# A Leucine on the Loop: Mutating a Nanobody Against a Carboxypeptidase Regulatory-Like Domain

Let me start with L83, a leucine on a loop of our target, offering a greasy side chain to whatever docks there. The target is a carboxypeptidase regulatory-like domain-containing protein from Flavobacteriales. Around L83 the site was mixed: strand residues I72, S73, F74 and V105, loop residues such as D80, C81 and S82, and a charged corner with K70 and E107.

Target sequence: MSQNSCEPQYISNSRVYAEGNISSVERADIAVKLFADDILISETVTNRDGNFALGGPGTSGEKTLYFNRKIISFNTSNKDCSLSYDSLSIILPAKNTSYKFPQIVLEQ

The binder was a nanobody, numbered here sequentially along its chain.

Starting binder sequence: EVQLVESGGGLVQAGGSLRLSCVASGINANLRFAAWYRQPPGNERDWVATIRGDRTYYADSVKGRFTVSRDNAKNTLYLQMNSLEPEDTATYYCWDPQRSIWGQGTLVTVSS

Modelled complex:
């Protein structure tokens, strides 16, 4: 006797948004990628002043903000952000949907 | 659980020197990747210096005056601050970026 089953529960129906400024000497045209659960969901390049903004559909998995250069430091109001071991990504706490980084310093 | 505790802050005259310490404690605590930040009164927290392995990095405003170093045996990060200016007045924080752990801060006041 087969049993009726419900549709799977999906947790990832929210959007995520990240914005910030790279304040290093080389700040323009820096590639920035946003991943959710190892899936690229958005990408952009910084403008002339080092600003970027990007976003996409969220998931229940880990979210990261990837730079193709090592991150020396960053400031954020999202206190639980951390750096990946290789220092190429900022790990974003899953409980938030918006992340702001007024200052990011990259290795030149 | 890793904890960071800063010390060594105080009142100092402009042109003076001060050495801050940050002691890391807890299982697997280390300071091979660690940073100093400061928060001037009424302002946001600003980056000061980073140590990563054997490399050190400094904000432009402190280059040549501040030196970050580490004593691995004591699990202690140091910030040697020379030629202090009134603009260096701030609460100084130690940060472990990979664990996102901050210390409680130590106040440095530089009087003219």
């Amino acid at each position: 006797m087969s049993q009726n089953s419900c549709e799977p529960q999906y947790i990832s129906n929210s959007r995520v948004y990240a914005e910030g400024n790279i304040s290093s000497v080389e700040r323009a045209d820096i590639a920035v990628k946003l991943f959710a659960d190892d899936i690229l969901i958005s990408e952009t390049v910084t403008n002339r002043d080092g600003n970027f903004a990007l976003g996409g559909p969220g998931t229940s998995g880990e979210k990261t903000l990837y730079f193709n250069r090592k991150i020396i430091s960053f400031n954020t109001s999202n206190k639980d952000c951390s750096l990946s071991y290789d220092s190429l990504s900022i790990i974003l706490p899953a409980k938030n949907t918006s992340y702001k980084f007024p200052q990011i310093v990259l290795e030149q | 659980e890793v904890q960071l505790v800063e010390s060594g802050g105080g009142l100092v005259q402009a042109g003076g020197s001060l050495r801050l310490s940050c002691v890391a404690s807890g299982i697997n605590a280390n300071l091979r990747f660690a940073a100093w930040y400061r928060q001037p009164p009424g302002n946001e927290r600003d980056w000061v210096a980073t140590i990563r392995g054997d490399r050190t990095y400094y904000a432009d405003s402190v280059k040549g005056r501040f030196t970050v170093s580490r004593d691995n045996a004591k699990n202690t990060l140091y910030l040697q601050m020379n030629s202090l200016e009134p603009e260096d007045t701030a609460t100084y924080y130690c940060w472990d970026p990979q664990r996102s752990i901050w210390g409680q801060g130590t106040l440095v006041t530089v009087s003219s």

In the starting model, binder residues F33, P97 and Q98 met L83. W95 lay against F74, W47 covered I72, S73 and V105, and R52, R55 and Y57 all reached E107. Everything here is computed, structures and binding effects alike; nobody made or tested any of these nanobodies.

Each candidate carried one mutation on the working design, meaning the best so far. Try to guess each result before I give it.

## Y57L

Y57, in CDR2, rested against I72 and E107 and hydrogen-bonded to E107. Leucine kept the grease but gave up the ring and its hydroxyl. The complex formed by the target and the binder bearing Y57L was predicted to be much looser than with the working design, which stayed unchanged. The model could not place this candidate reliably, so there were no new contacts to read. Losing the tyrosine's polar group beside E107 may have contributed.

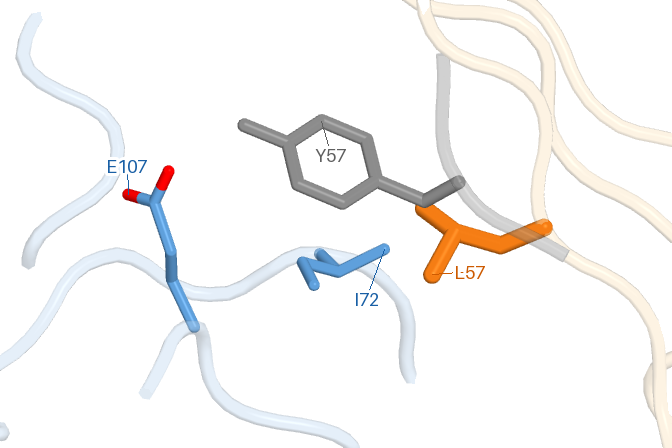
Close-up of Y57L with target residues I72 and E107; the old side chain is gray, the new one orange and the target blue. In every panel, a dashed line is a polar contact in that particular model; the text goes by what most predictions agree on, which may be fewer bonds.

## W95Q

W95, in CDR3, lay against F74. Glutamine swapped that large aromatic for a smaller, polar side chain. By the model's reckoning, the W95Q variant was a far stronger binder than the working design, and it became the new one. Q95 hydrogen-bonded to S73 and to the backbone of F74. Elsewhere, F33 now also touched I72, Y37 touched S73, and D46 hydrogen-bonded to Q103, while R52 and Q98 each lost a hydrogen bond to the target's backbone. A likely reason is that glutamine could satisfy polar groups that tryptophan had left alone.

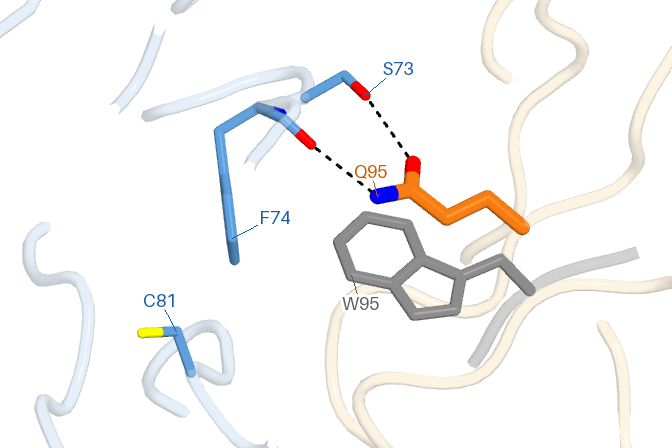
Close-up of W95Q with target residues S73, F74 and C81.

## Y57V

Back to Y57, still against I72 and E107 and hydrogen-bonded to E107. Valine is smaller than leucine and just as nonpolar. Given Y57V, the model expected diminished binding, and the working design stood. V57 still touched I72 but no longer E107, and W102 lost its contact with N75. The surviving greasy contact probably could not make up for the missing tyrosine ring and hydroxyl.

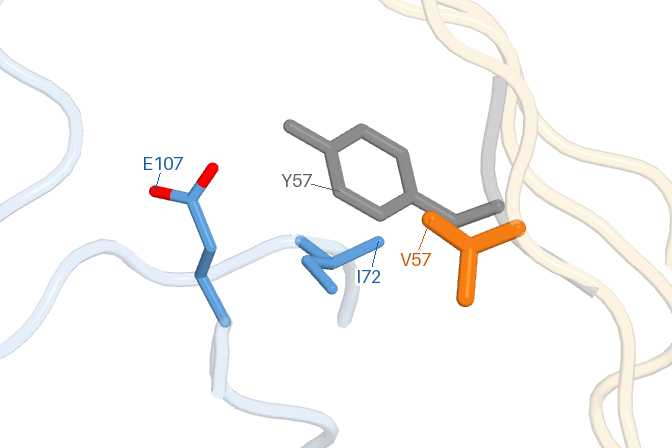
Close-up of Y57V with target residues I72 and E107.

## P97R

P97, in CDR3, sat on L83 and paired with it backbone to backbone. Arginine brought length and positive charge. So, the P97R variant versus the working design: the variant was predicted to bind far weaker, and it was dropped. No dependable placement emerged, so its contacts are unknown. A charged side chain is a poor match for leucine, which may be part of the story.

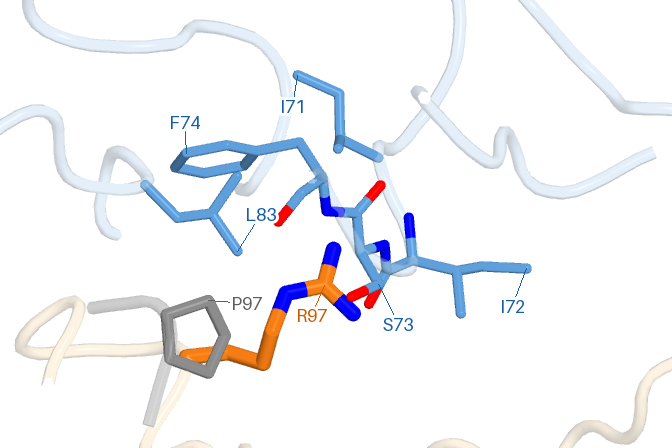
Close-up of P97R, laid onto the earlier design's pose, with target residues I71, I72, S73, F74 and L83.

## Y57L, on the Q95 background

The first mutation came round again, now with Q95 in place. Y57 had the same partners, I72 and E107. The complex formed by the target and the binder bearing Y57L was again predicted to be looser than with the working design, though the drop was not as large as before. Y57 was kept. This time the model gave a readable placement: L57 touched I72, the E107 contacts were gone, and W102 let go of N75. That matched valine's pattern, and again suggests that grease alone does not replace tyrosine here.

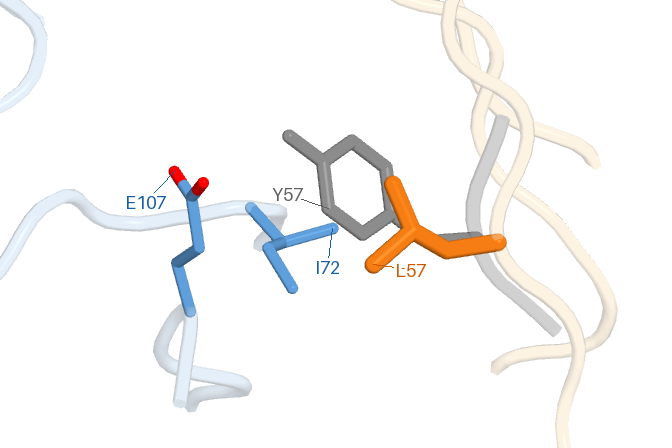
Close-up of Y57L with target residues I72 and E107.

## R55Y

R55, in CDR2, formed a salt bridge with E107. Tyrosine replaced the positive charge with a neutral aromatic ring. By the model's reckoning, the R55Y variant was a far weaker binder than the working design, which carried on unchanged. The placement was too uncertain to show what Y55 did, so the contacts cannot explain the size of the loss.

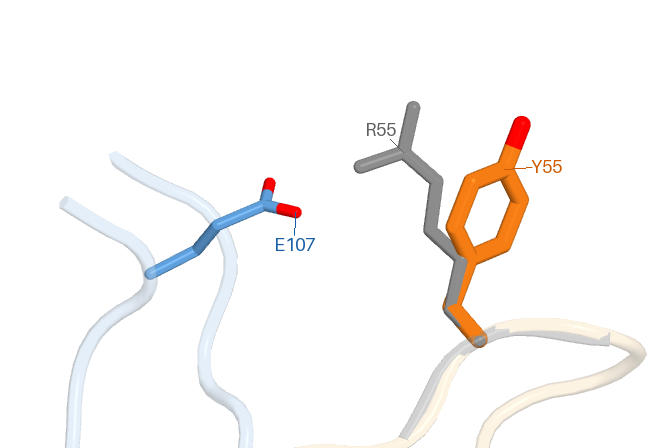
Close-up of R55Y, laid onto the earlier design's pose, with target residue E107.

## P97L

P97 was still on L83, with its backbone pairing. Leucine offered a greasy side chain without proline's rigid ring. Given P97L, the model expected diminished binding, and P97 remained. L97 kept the backbone pairing, but its side chain turned to S73 and F74 instead of L83. F33 lost I72, Q98 lost L83, and S100 gave up its hydrogen bond to the backbone of D80 while gaining contact with C81. The likely cost was this disturbance among the neighbors, since leucine itself is hydrophobic enough.

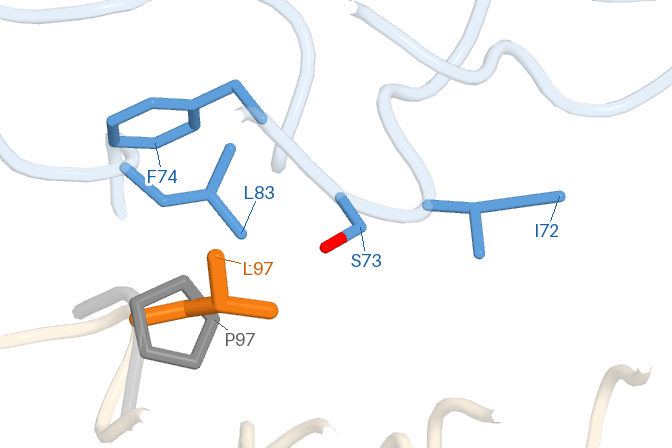
Close-up of P97L with target residues I72, S73, F74 and L83.

## Y57S

Y57 again, with I72 and E107 as partners. Serine kept a hydroxyl but lost the ring and most of the size. So, the Y57S variant versus the working design: the variant was predicted to bind far weaker, and tyrosine stayed. The model settled on no trustworthy placement. Serine is probably too small to cover I72 as tyrosine did.

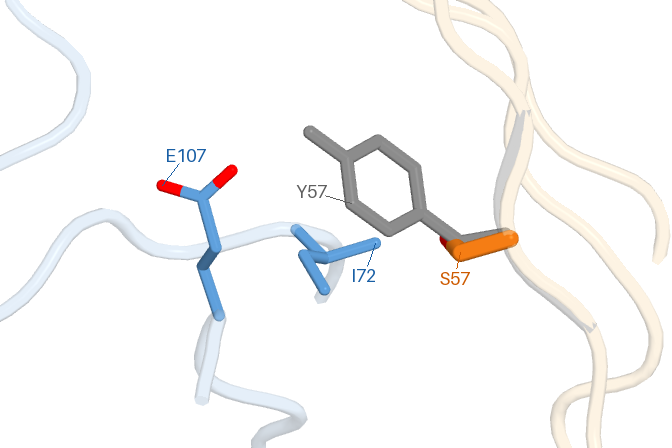
Close-up of Y57S, laid onto the earlier design's pose, with target residues I72 and E107.

## S100E

S100, in CDR3, hydrogen-bonded to the backbone of D80 and C81 and nestled against D80 and S82. Glutamate was larger and negatively charged. The complex formed by the target and the binder bearing S100E was predicted to be much looser than with the working design, so S100 was retained. No reliable contacts came out of the model. Repulsion between glutamate and D80 is a plausible reason.

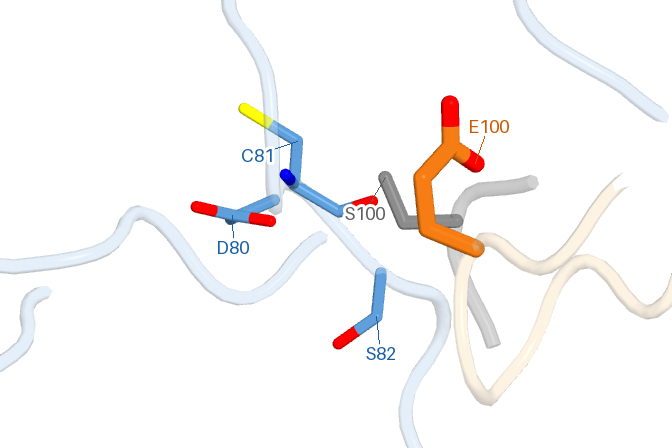
Close-up of S100E with target residues D80, C81 and S82.

## Q98Y

Q98, in CDR3, lay on L83. Tyrosine added an aromatic ring and kept a polar end. By the model's reckoning, the Q98Y variant was a weaker binder than the working design, and glutamine stayed. Yet Y98 touched L83, S84 and Y85 and hydrogen-bonded to S87. The only listed loss was W102's contact with N75. The contacts do not explain this result: more of them did not mean better predicted binding.

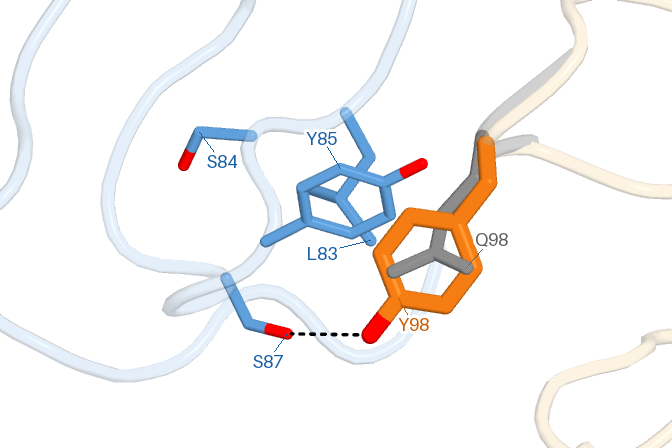
Close-up of Q98Y with target residues L83, S84, Y85 and S87.

## A35F

A35, in CDR1, made only slight contact with S73. Phenylalanine put a large ring in place of a methyl group. Given A35F, the model expected badly diminished binding, and alanine was kept. F35 did reach I72, S73 and F74, and Q98 and W102 gained hydrogen bonds to the target's backbone. But F33 lost I72, Y37 lost its contacts with S73, and R45 came close to K79, positive against positive. The bulky ring probably crowded out neighbors that had been doing useful work.

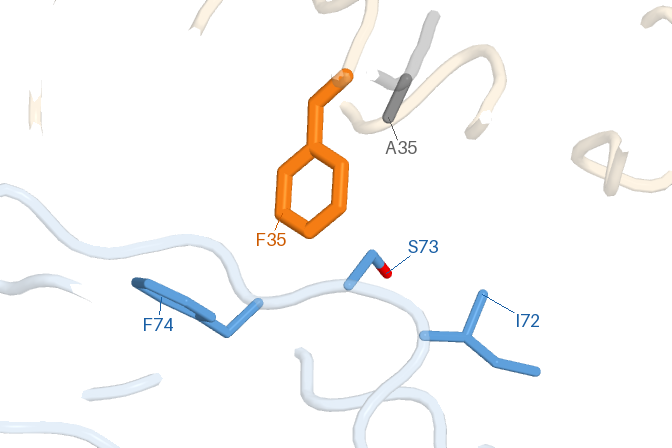
Close-up of A35F with target residues I72, S73 and F74.

## R55M

R55 still held its salt bridge with E107. Methionine is fairly long too, but uncharged and greasy. So, the R55M variant versus the working design: the variant was predicted to bind weaker, and arginine stayed. M55 made no lasting contact with the target. One plausible reason is that a hydrophobic side chain found nothing suitable beside acidic E107.

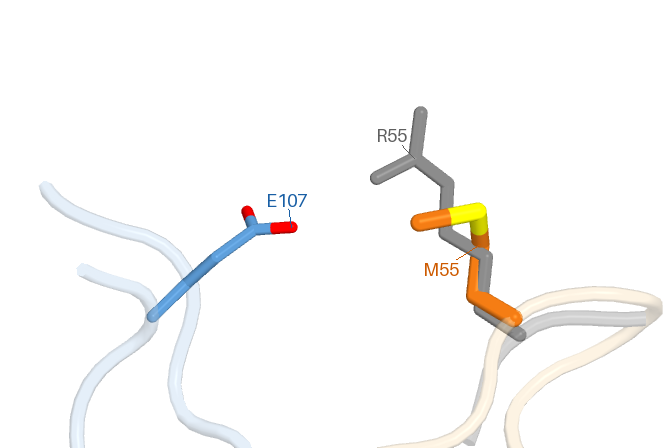
Close-up of R55M with target residue E107.

## Q95H

Q95, brought in earlier, hydrogen-bonded to S73 and to the backbone of F74. Histidine is also polar, but carries a ring. The complex formed by the target and the binder bearing Q95H was predicted to be much looser than with the working design, and Q95 held its place. H95 only grazed F74, with both hydrogen bonds gone. S100 lost its bond to the backbone of D80, and W102 lost N75. The missing hydrogen bonds are the likeliest reason.

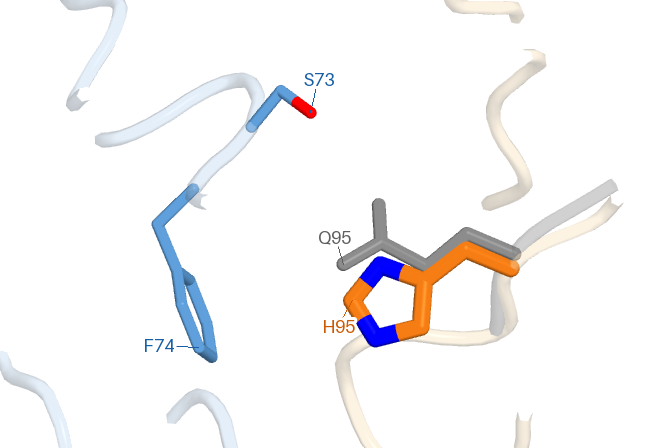
Close-up of Q95H with target residues S73 and F74.

## F33K

F33, in CDR1, covered I72 and L83. Lysine traded its aromatic ring for a flexible, positively charged chain. By the model's reckoning, the F33K variant was a far weaker binder than the working design, so F33 stayed. The candidate had no placement worth reading. Putting a charge where two greasy residues had met a ring was probably costly.

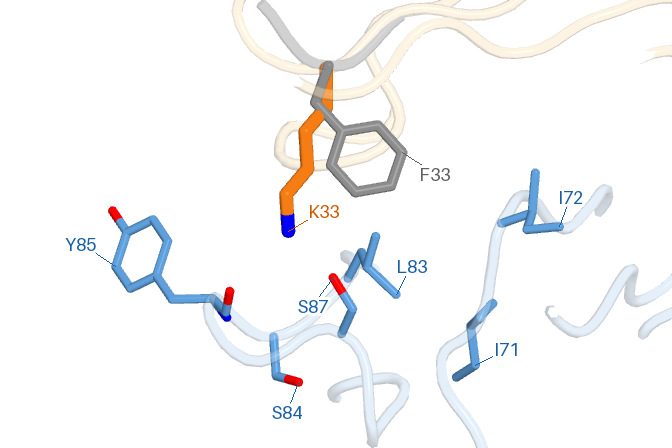
Close-up of F33K, laid onto the earlier design's pose, with target residues I71, I72, L83, S84, Y85 and S87.

## Q95I

Q95 still had its hydrogen bonds to S73 and the backbone of F74. Isoleucine is nonpolar and branched. Given Q95I, the model expected badly diminished binding, and glutamine remained. The new contacts could not be read with any confidence. Isoleucine's side chain cannot form those hydrogen bonds, which probably mattered.

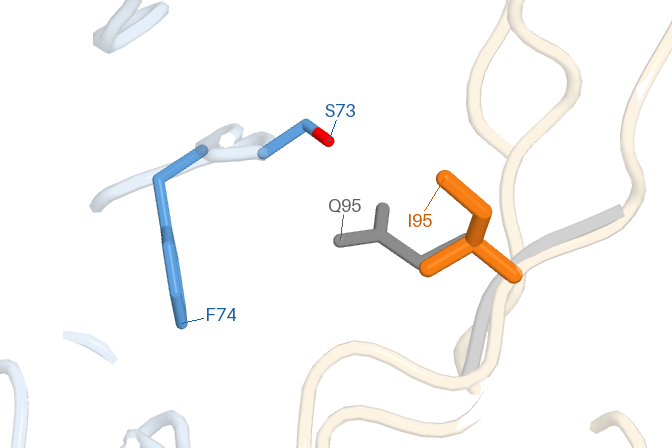
Close-up of Q95I, laid onto the earlier design's pose, with target residues S73 and F74.

## R55H

R55 once more, salt-bridged to E107. Histidine is shorter, still polar, and only sometimes charged. So, the R55H variant versus the working design: the two were predicted to bind about the same. With no gain, arginine was kept. H55 made no lasting contact with the target, so losing the salt bridge alone cannot account for the weaker predictions with methionine and tyrosine. Histidine's polarity may suit this spot better than methionine's grease.

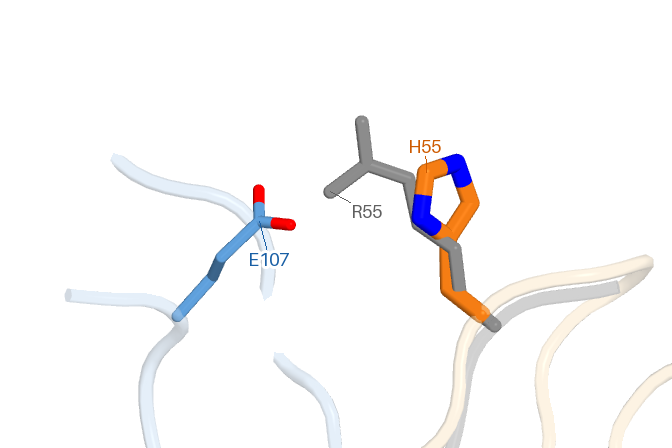
Close-up of R55H with target residue E107.

## T50I

T50, in CDR2, lay against I72. Isoleucine is similarly branched, but larger and without the hydroxyl. The complex formed by the target and the binder bearing T50I was predicted to be much looser than with the working design, and threonine stayed. The model offered no dependable placement. The extra bulk or the missing hydroxyl may be to blame; this one candidate cannot separate them.

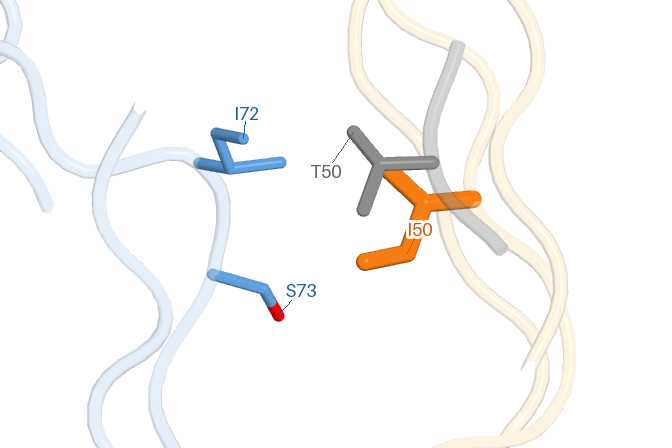
Close-up of T50I with target residues I72 and S73.

## R52D

R52, in CDR2, had a salt bridge with E107 but also lay against K70, with two positive charges close together. Aspartate reversed the charge and shortened the side chain. By the model's reckoning, the R52D variant was a far stronger binder than the working design, and it took over that role. D52 formed a salt bridge with K70, and Y57 gained a hydrogen bond to K70. Replacing a repulsion with an attraction is the likely reason.

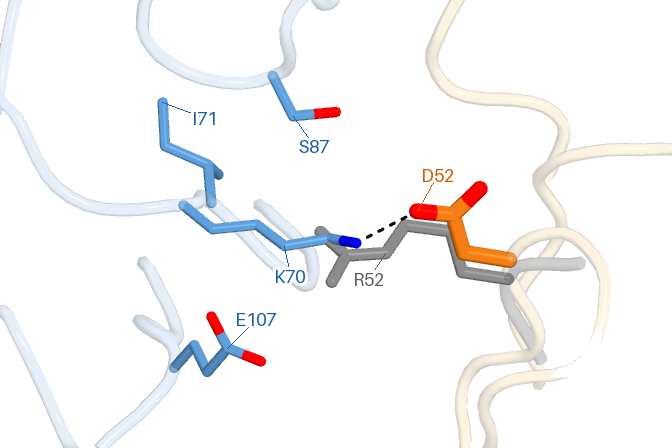
Close-up of R52D with target residues K70, I71, S87 and E107.

## Y57R

Y57 now hydrogen-bonded to both K70 and E107 and still lay against I72 and E107. Arginine offered length and positive charge. Given Y57R, the model expected diminished binding, so tyrosine stayed. R57 kept contact with I72 and formed a salt bridge with E107, but the hydrogen bond to K70 was gone. A positive charge is a poor partner for lysine, and the aromatic ring was lost too.

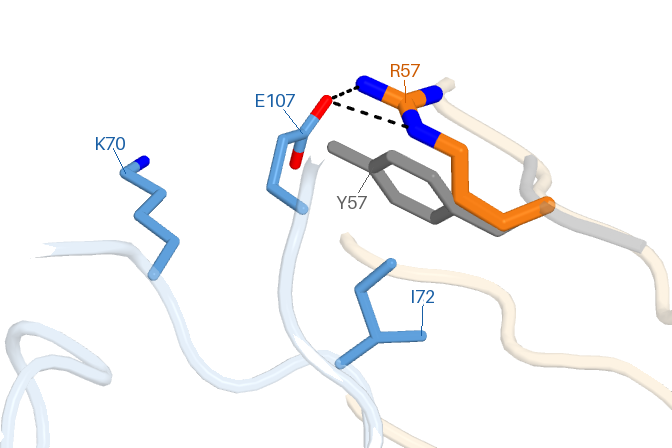
Close-up of Y57R with target residues K70, I72 and E107.

## The overall best

The best design overall was the start plus W95Q and R52D, predicted to bind far more tightly than the starting nanobody.

Final binder sequence: EVQLVESGGGLVQAGGSLRLSCVASGINANLRFAAWYRQPPGNERDWVATIDGDRTYYADSVKGRFTVSRDNAKNTLYLQMNSLEPEDTATYYCQDPQRSIWGQGTLVTVSS

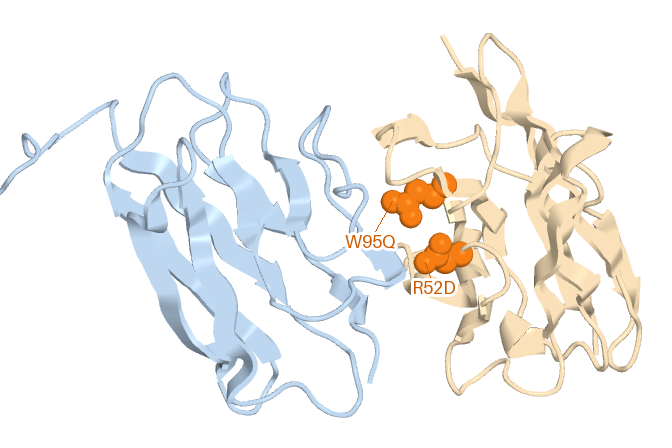
The whole final complex, with the target pale blue, the binder pale orange, and the side chains that differ from the start as orange spheres.

## What this target wants from a binder

The predictions favor a binder that reads this site patch by patch. Over I72 and L83, they favor an aromatic at 33 and the compact proline at 97; lysine at 33 and arginine at 97 both did badly, and even greasy leucine at 97 disturbed its neighbors. Beside S73 and F74, they favor glutamine at 95, whose hydrogen bonds neither histidine nor isoleucine reproduced.

At the charged corner, they favor a negative side chain at 52 to meet K70, though aspartate was the only replacement tried. Position 57 wants tyrosine, which combines a ring over I72 with hydrogen bonds to K70 and E107. Leucine, valine, serine and arginine each supplied only part of that. Position 55 is less clear: arginine and histidine came out level, methionine and tyrosine worse, all judged before D52 arrived.

Small side chains look best where space is tight or the surface is acidic: alanine at 35, threonine at 50, and serine at 100 beside D80, where a negative charge is best avoided. Q98 is the reminder to stay humble, because tyrosine there made more contacts and still scored as the weaker choice. Y37, D46 and W47 also touch the target in the final model, but they were never varied, so their importance remains untested even by computation.